The target is a RelE/StbE family addiction module toxin from Treponema pedis: MTVVLTNAAKKNLKALDKTAAKEIIKYLREIERLENPKIKGKSLKGNLSGLWRYRVMNYRILCRILEDKMIIYVIKIGHRKDVYSRIPVQV

The starting binder is this minibinder: GEEPPSPEDEDEFVDAFLELVAAARAGGMDSPRFQRAADEVVRAARRMGITTVDELRSELRSLDIGVDPERYIENLRRRLQ

Co-folded model of the target and the binder:
């Protein structure tokens, strides 16, 4: 699977502390190597249905897993207290 | 209790609230699915040390997931007490 960041997610990542950003990048590289990216993280429900959530320390990574395209599309990265607000629609 | 909430407790609280929203949309707030989801939200909230309605409201507002938590507060308040 290939991890692709939206422009919004790239901005999120650049705004983080450098140590946190490095850990998140390391985690995403590990996810790219998985045969099944869904063995980690969890699907979201309700008004966030269709998103997948990964956890790295106090940060969360929200993405869409497009299995038919072999793409993990990261749409938002943020602190666990902030990540769920104002999620960008459509990738 | 006395132990601080874990990050897993917070994730479970978020997930429980998302299920509550899903249940309300699918069958309304009187449905059995909603009733079970509301019980789960309160159970998850208690694991986080949330014991008052004001604490619950504050926590749900901080999530800011695109729904107004006031819609659900009365149902949750009864179960919290």
């Amino acid at each position: 699977m290939t991890v692709v960041l939206t422009n919004a997610a790239k901005k999120n990542l650049k705004a983080l502390d450098k140590t946190a950003a490095k850990e998140i990048i390391k985690y995403l590289r590990e996810i790219e190597r998985l045969e099944n990216p869904k063995i980690k993280g969890k699907s979201l429900k309700g008004n966030l249905s269709g998103l997948w959530r990964y956890r790295v320390m106090n940060y969360r990574i929200l993405c869409r897993i497009l299995e038919d395209k072999m793409i993990i599309y990261v749409i938002k990265i943020g602190h666990r207290k902030d990540v769920y607000s104002r999620i960008p629609v459509q990738v | 209790g006395e132990e601080p909430p874990s990050p897993e407790d917070e994730d479970e609280f978020v997930d429980a609230f998302l299920e509550l929203v899903a249940a309300a949309r699918a069958g309304g707030m009187d449905s059995p699915r909603f009733q079970r989801a509301a019980d789960e939200v309160v159970r998850a909230a208690r694991r986080m040390g949330i014991t008052t309605v004001d604490e619950l409201r504050s926590e749900l507002r901080s999530l800011d997931i695109g729904v107004d938590p006031e819609r659900y507060i009365e149902n949750l308040r009864r179960r919290l007490q």

The target's site is rich in positive charge, with Arg53, Arg55 and Arg60 on strands and Lys42, Lys45, Arg80 and Lys81 in loops. Its loops also present Leu44, Gly46, Asn47, Leu48, Met57, Asn58, Tyr84 and Ser85. The binder meets it mainly with its first helix and a loop around position 65.

All structures and binding effects here are computed predictions, not measurements. Each variant carries swaps in the binder and is compared with the baseline, the best design so far.

Problem: Rate aspartate 11 to tyrosine with valine 67 to histidine as positive, negative or null for affinity.

Solution: Strongly negative, by prediction, with no reliable bound structure. Asp11, in the first helix, forms salt bridges with target Arg55 and Arg60, and loop residue Val67 rests on target Asn47. Neutral, bulky tyrosine cannot replace that charge pairing, though histidine may also contribute.

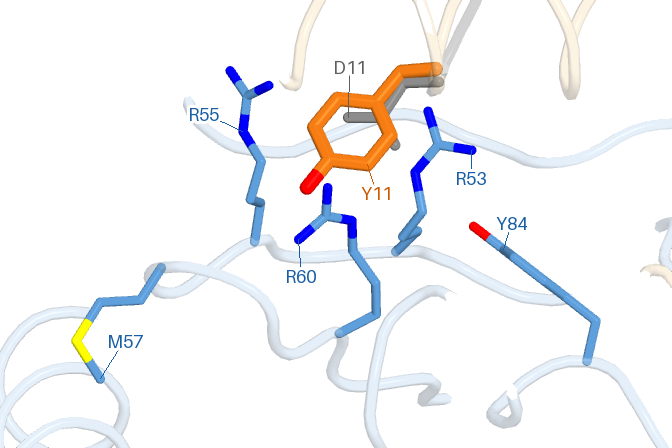
Aspartate 11 to tyrosine, overlaid on the baseline pose near target Arg53, Arg55 and Arg60, with the old side chain gray, the new one orange and target residues blue. Only one of the repeated predictions is pictured each time, with dashes for its possible hydrogen bonds; the description keeps to bonds found in a majority of the models.

Problem: If valine 14 to isoleucine, alanine 22 to glutamate and alanine 38 to leucine go in, is the complex more or less stable?

Solution: More stable in the model, and this becomes the baseline. Ala22, in the first helix, only grazes target Gly46, whereas Glu22 hydrogen-bonds to its backbone and packs against target Lys45. That longer reach may explain the gain, but the swaps are not separated. Ile14 keeps valine's contact with target Tyr84, and Leu38, in the second helix, makes no lasting contact. Binder Arg33 now lies near the like-charged Lys45.

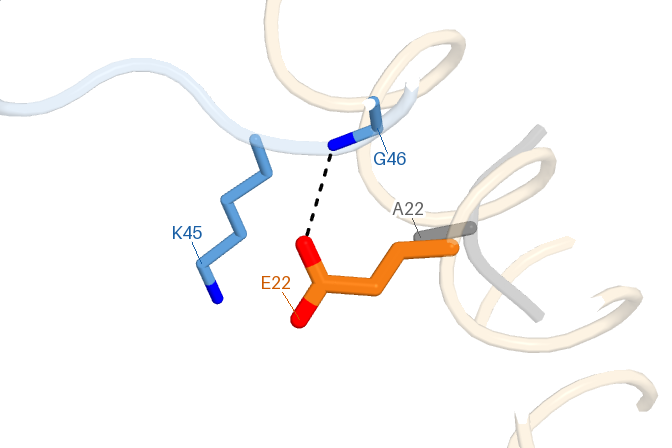
Alanine 22 to glutamate beside target Lys45 and Gly46.

Problem: Any binding benefit from leucine 18 to threonine, arginine 25 to alanine and valine 67 to serine?

Solution: None; they are a large predicted liability. Leu18, in the first helix, nestles against target Leu44, Lys45 and Leu48, while binder Arg25 and Val67 touch target Asn47. All the replacements are smaller, so lost packing may be why no dependable pose emerges.

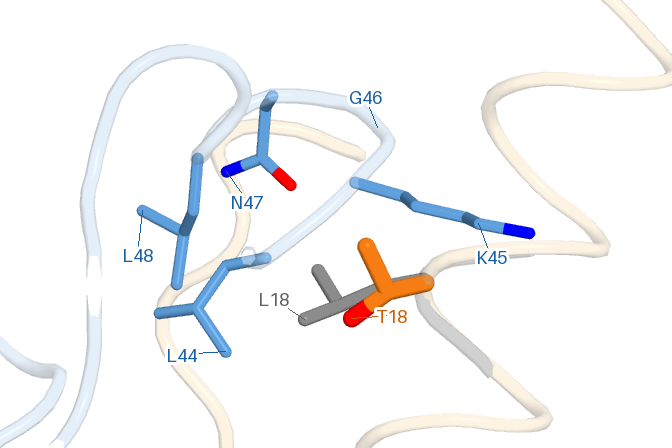
Leucine 18 to threonine, overlaid on the baseline pose near target Leu44, Lys45 and Leu48.

Problem: How do isoleucine 14 to asparagine and leucine 18 to isoleucine rate for affinity?

Solution: Very negative, most likely, and the modelled placement is uncertain. Asparagine puts a polar amide where Ile14 packs on target Tyr84. Isoleucine at 18 stays hydrophobic but branches nearer the backbone, which may spoil the fit against target Leu44 and Leu48.

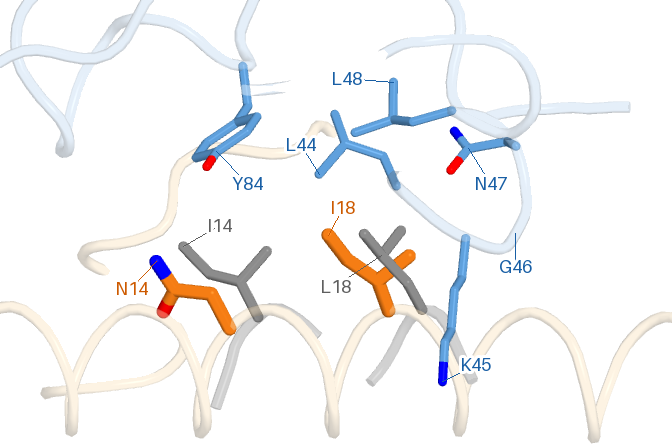
Leucine 18 to isoleucine and isoleucine 14 to asparagine, with target Leu44, Leu48 and Tyr84.

Problem: With glutamate 10 to leucine, leucine 18 to glutamine and glutamate 22 to isoleucine, is the complex more or less stable?

Solution: Far less stable, as computed, with no convincing pose. In the first helix, Glu10 pairs with target Arg80 and Lys81, and Glu22 bonds to the backbone of target Gly46. Hydrocarbon side chains can do neither, and glutamine makes the hydrophobic contact at 18 polar.

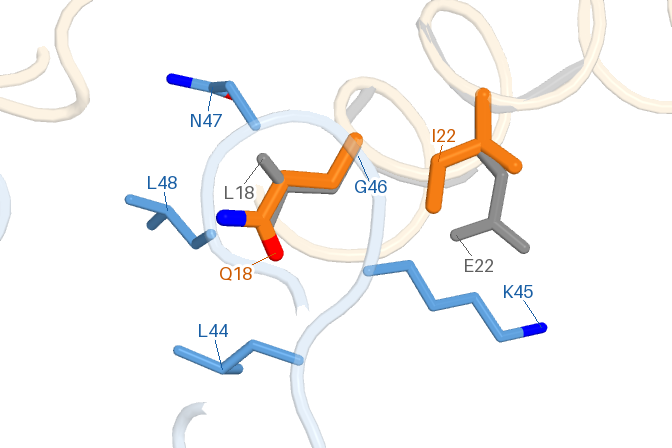
Leucine 18 to glutamine and glutamate 22 to isoleucine, overlaid on the baseline pose along target Leu44 to Leu48.

Problem: Does binding gain from glutamate 8 to asparagine, leucine 18 to phenylalanine and isoleucine 65 to valine?

Solution: No, a large loss is predicted, and the binder cannot be placed reliably. Asparagine lacks the charge that pairs first-helix Glu8 with target Arg55. Phenylalanine may be too bulky for leucine's place, and valine shortens a loop side chain that rests on target Tyr84.

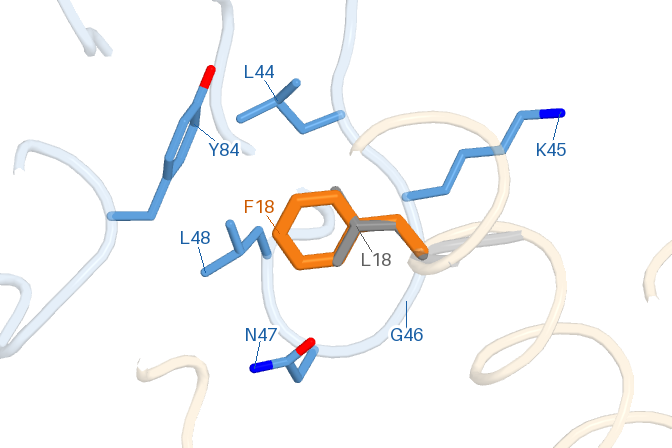
Leucine 18 to phenylalanine, overlaid on the baseline pose near target Leu44, Leu48 and Tyr84.

Problem: Are proline 7 to valine and leucine 18 to isoleucine positive, negative or null for affinity?

Solution: Strongly negative in the prediction, with no settled pose. Pro7, in the loop before the first helix, packs on target Arg80. Isoleucine at 18 has now fared badly with different partners, suggesting that leucine's shape matters, although losing proline's rigidity could also count.

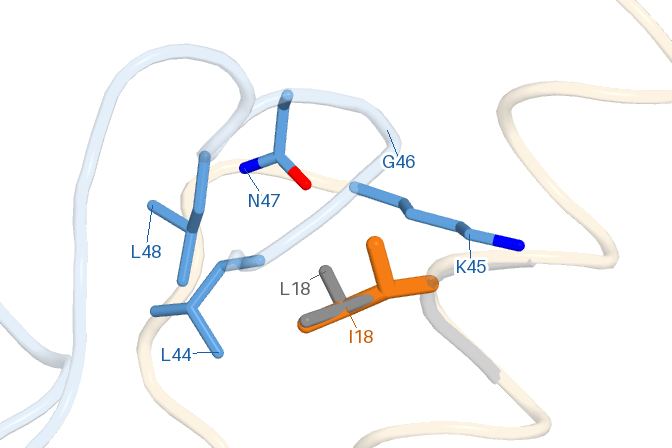
Leucine 18 to isoleucine, overlaid on the baseline pose near target Leu44, Lys45 and Leu48.

Problem: Would leucine 18 to serine and valine 67 to histidine make the complex more or less stable?

Solution: Much less stable, the model suggests, and its pose is doubtful. Small, polar serine probably leaves target Leu44 and Leu48 uncovered. Histidine brings a larger ring to where Val67 meets target Asn47, with an unknown share in the loss.

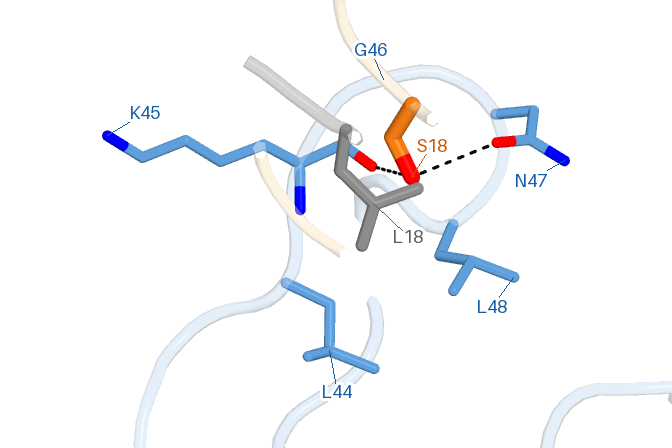
Leucine 18 to serine beside target Leu44, Lys45 and Leu48.

Problem: Any binding benefit from aspartate 11 to tyrosine with glutamate 22 to glutamine?

Solution: None; the pair is a heavy predicted liability and yields no trustworthy complex. Glutamine could still hydrogen-bond to target Gly46, so suspicion falls more on losing Asp11's charge among the target's arginines. Both swaps remove an acid, however.

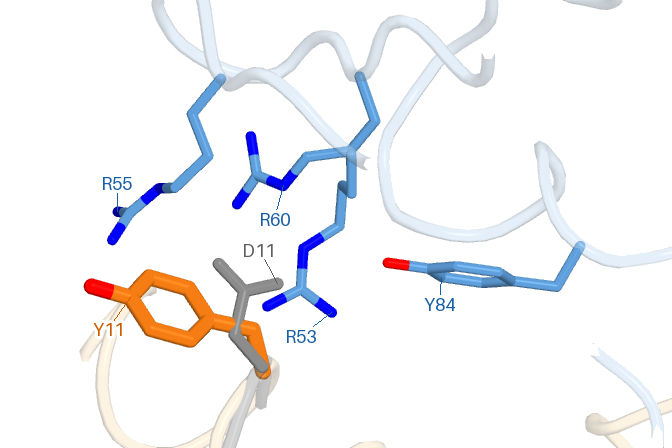
Aspartate 11 to tyrosine, overlaid on the baseline pose near target Arg53, Arg55 and Arg60.

Problem: Rate glutamate 8 to arginine, aspartate 11 to valine and aspartate 15 to asparagine for affinity.

Solution: Sharply negative, most likely, with no clear binding pose. These first-helix acids face the target's basic strands, and Asp15 pairs with target Lys42 and Arg53. The swaps erase their salt bridges, and the new arginine would probably repel target Arg55.

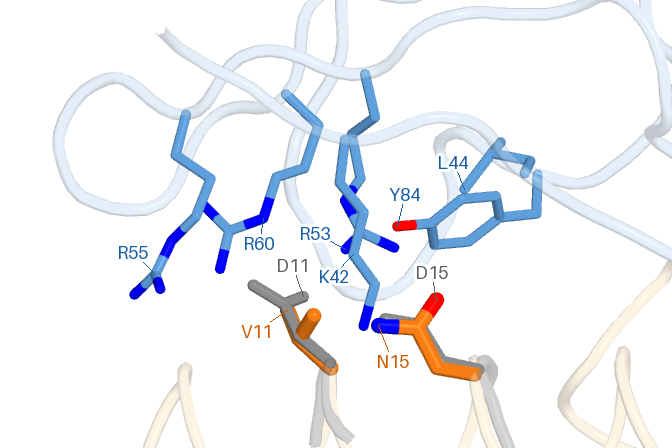
Aspartate 11 to valine and aspartate 15 to asparagine, overlaid on the baseline pose near target Lys42, Arg53, Arg55 and Arg60.

Problem: If isoleucine 14 to asparagine and leucine 18 to proline go in, is the complex more or less stable?

Solution: Far less stable by computation, without a credible pose. Both swaps give up hydrophobic packing, on target Tyr84 and on target Leu44 and Leu48 respectively. Proline also lacks a backbone amide hydrogen and may kink the helix.

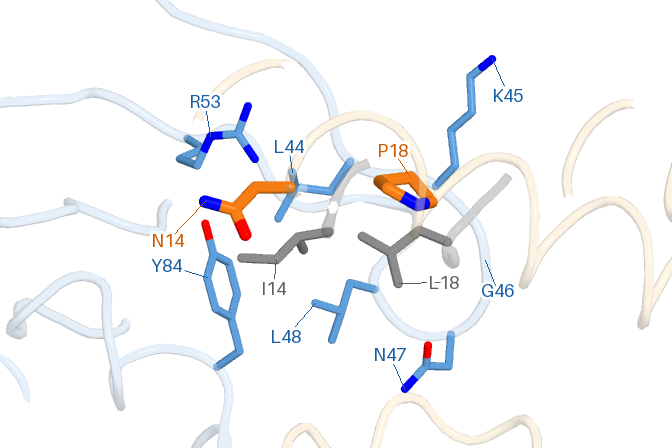
Leucine 18 to proline and isoleucine 14 to asparagine, overlaid on the baseline pose near target Leu44, Leu48 and Tyr84.

Problem: Any binding benefit from isoleucine 14 to valine and isoleucine 65 to leucine?

Solution: Yes, a predicted benefit, and the baseline takes both. Each position still packs on target Tyr84, and the backbone at 65 still hydrogen-bonds to target Asn47. The unchanged contacts do not explain the gain; the pair may simply fit the ring better.

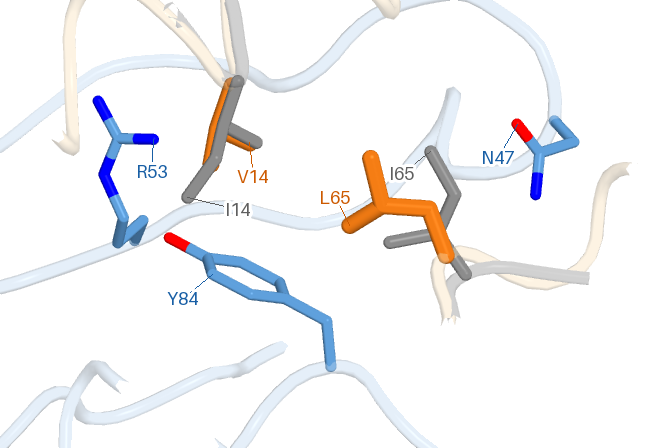
Isoleucine 65 to leucine and isoleucine 14 to valine, with target Asn47, Arg53 and Tyr84.

Problem: Rate proline 7 to tyrosine with arginine 25 to glycine for affinity.

Solution: Positive, most likely, and both are carried forward. In the baseline, Pro7 only brushes target Asn58, Arg60 and Arg80, whereas Tyr7 packs on Asn58 and Arg80. Gly25 gives up arginine's hydrogen bond to the backbone of target Gly46, but removes a positive charge near a basic surface. Either swap could supply the gain.

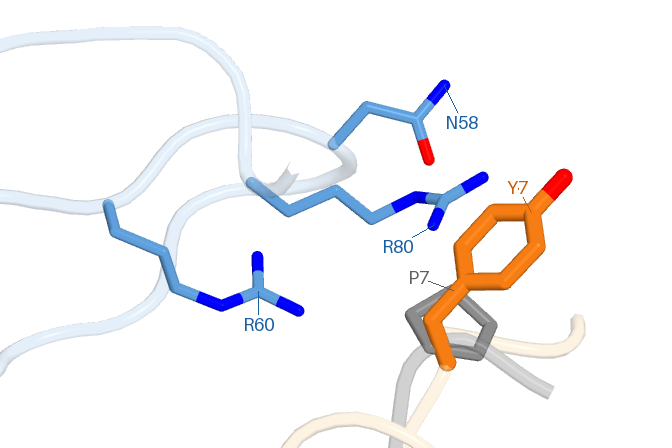
Proline 7 to tyrosine beside target Asn58, Arg60 and Arg80.

Problem: With tyrosine 7 to leucine, aspartate 15 to leucine and glutamate 59 to lysine, is the complex more or less stable?

Solution: Much less stable, as modelled, with the placement in doubt. The ring at 7 goes, as does Asp15's pairing with target Lys42 and Arg53. Glu59, in the third helix, forms a salt bridge with target Lys81, which lysine would probably repel.

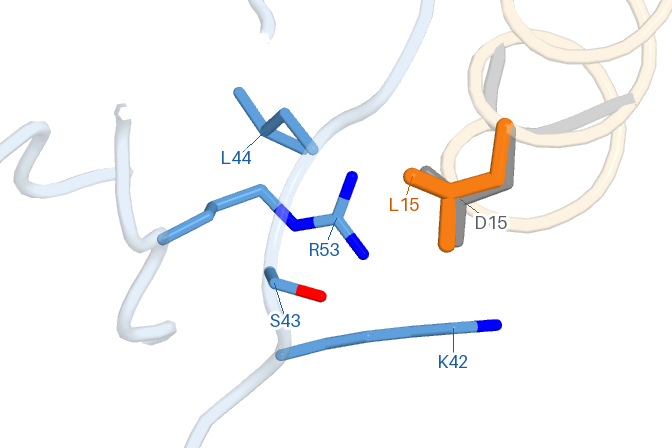
Aspartate 15 to leucine, overlaid on the baseline pose near target Lys42 and Arg53.

Problem: Does binding gain from glutamate 8 to methionine and glycine 66 to isoleucine?

Solution: No, the predicted cost is large, and no firm pose results. Methionine cannot keep Glu8's salt bridge with target Arg55. Gly66 hardly meets target Asn47, but its loop may need glycine's backbone freedom.

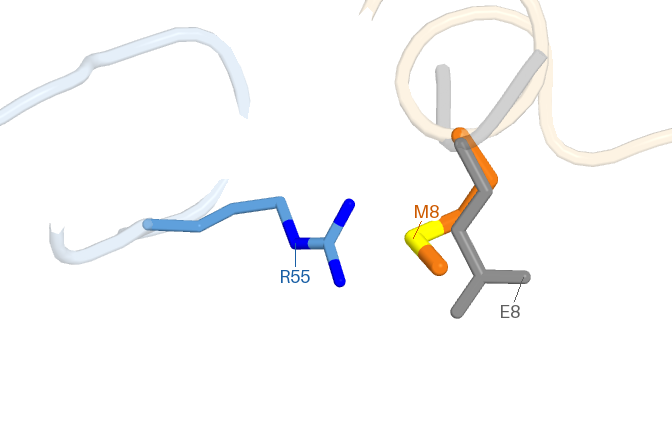
Glutamate 8 to methionine, overlaid on the baseline pose near target Arg55.

Problem: How do glutamate 10 to aspartate, glutamate 22 to lysine and leucine 63 to isoleucine rate for affinity?

Solution: Strongly negative, by prediction, and the pose is unreliable. Aspartate keeps the charge but may fall short of target Arg80 and Lys81, while Lys22 would face the like-charged target Lys45. Leu63, in the third helix, only skims the target around Tyr84.

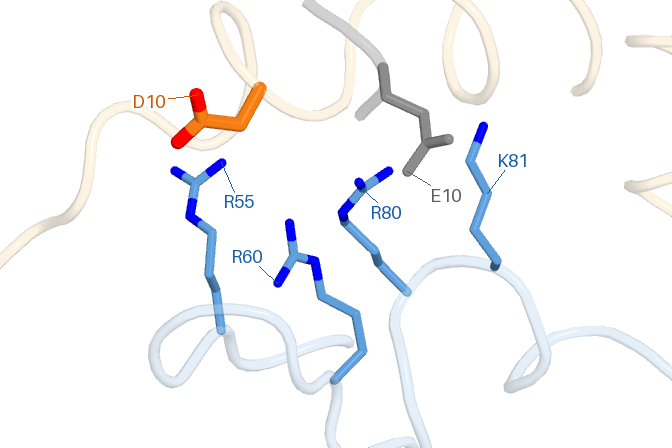
Glutamate 10 to aspartate, overlaid on the baseline pose near target Arg80 and Lys81.

Problem: Would glutamate 22 to alanine, leucine 65 to isoleucine and asparagine 75 to alanine make the complex more or less stable?

Solution: Far less stable, the model indicates. Ala22 loses the packing on target Lys45 and the hydrogen bond to target Gly46, the clearest candidate cause. Ile65 keeps leucine's contacts, and position 75, in the fourth helix, has no steady contact either way.

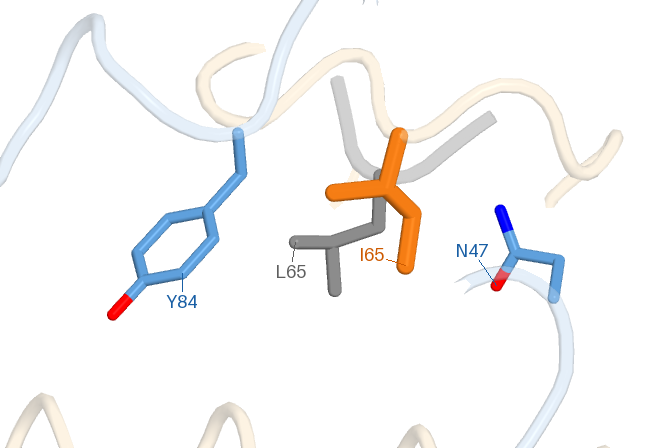
Leucine 65 to isoleucine beside target Asn47 and Tyr84.

Problem: Any binding benefit from aspartate 64 to glutamate and leucine 65 to proline?

Solution: None; they are a major predicted liability, leaving the pose unresolved. Loop residue Asp64 rests on target Ser85, and glutamate lengthens it. Proline may distort the backbone that bonds to target Asn47 and cover target Tyr84 less well.

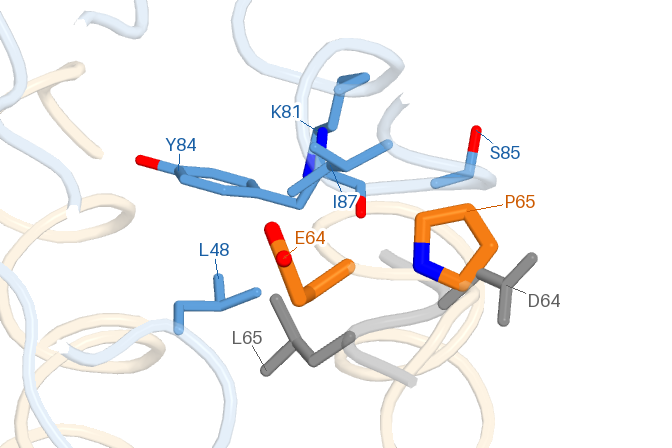
Aspartate 64 to glutamate and leucine 65 to proline, overlaid on the baseline pose near target Tyr84 and Ser85.

Problem: Rate tyrosine 7 to glutamine with valine 67 to lysine for affinity.

Solution: Strongly negative, most likely. Gln7 trades packing on target Asn58 and Arg80 for contact with target Arg55 and hydrogen bonds to Asn58, Arg60 and the Met57 backbone. Lys67 adds positive charge and loses most of valine's contact with target Asn47. The new hydrogen bonds apparently do not offset these changes.

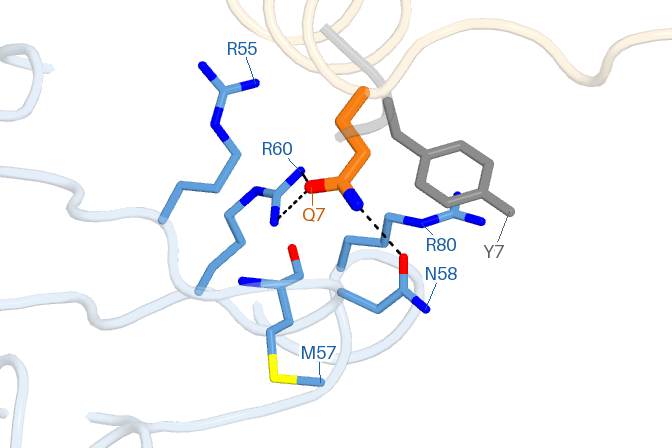
Tyrosine 7 to glutamine among target Arg55, Met57, Asn58, Arg60 and Arg80.

The best design carries Tyr7, Glu22, Gly25, Leu38 and Leu65, and is predicted to bind far better than the start: GEEPPSYEDEDEFVDAFLELVEAAGAGGMDSPRFQRALDEVVRAARRMGITTVDELRSELRSLDLGVDPERYIENLRRRLQ

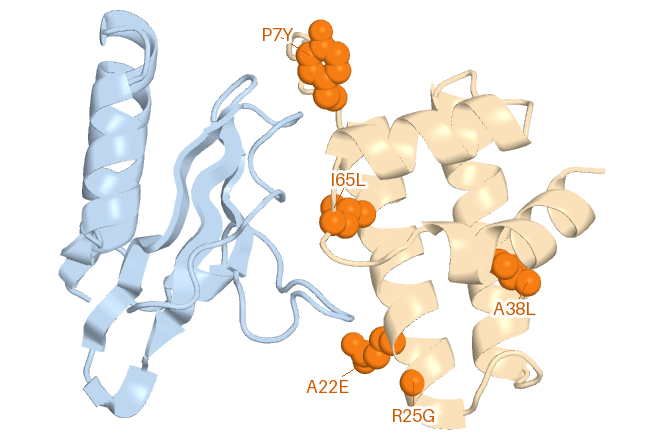
The whole final complex, with the target pale blue, the binder pale orange and side chains that differ from the start as orange spheres.

Since the swaps come in groups, the role of each position is an inference. The predictions favor an acidic first helix: binder Glu8, Glu10, Asp11, Asp15 and Glu19 pair with the target's arginines and lysines, helped by Glu59 from the third helix. They also favor Glu22 reaching target Lys45 and Gly46, and a tyrosine ring at 7 against target Asn58 and Arg80.

For hydrophobic packing, they favor binder Leu18 against target Leu44 and Leu48, Val14 and Leu65 on target Tyr84, and Val67 on target Asn47. They argue against neutralizing or reversing the interface acids, changing the size or branching of Leu18, putting polar side chains at 14 or 67, and placing proline at 18 or 65.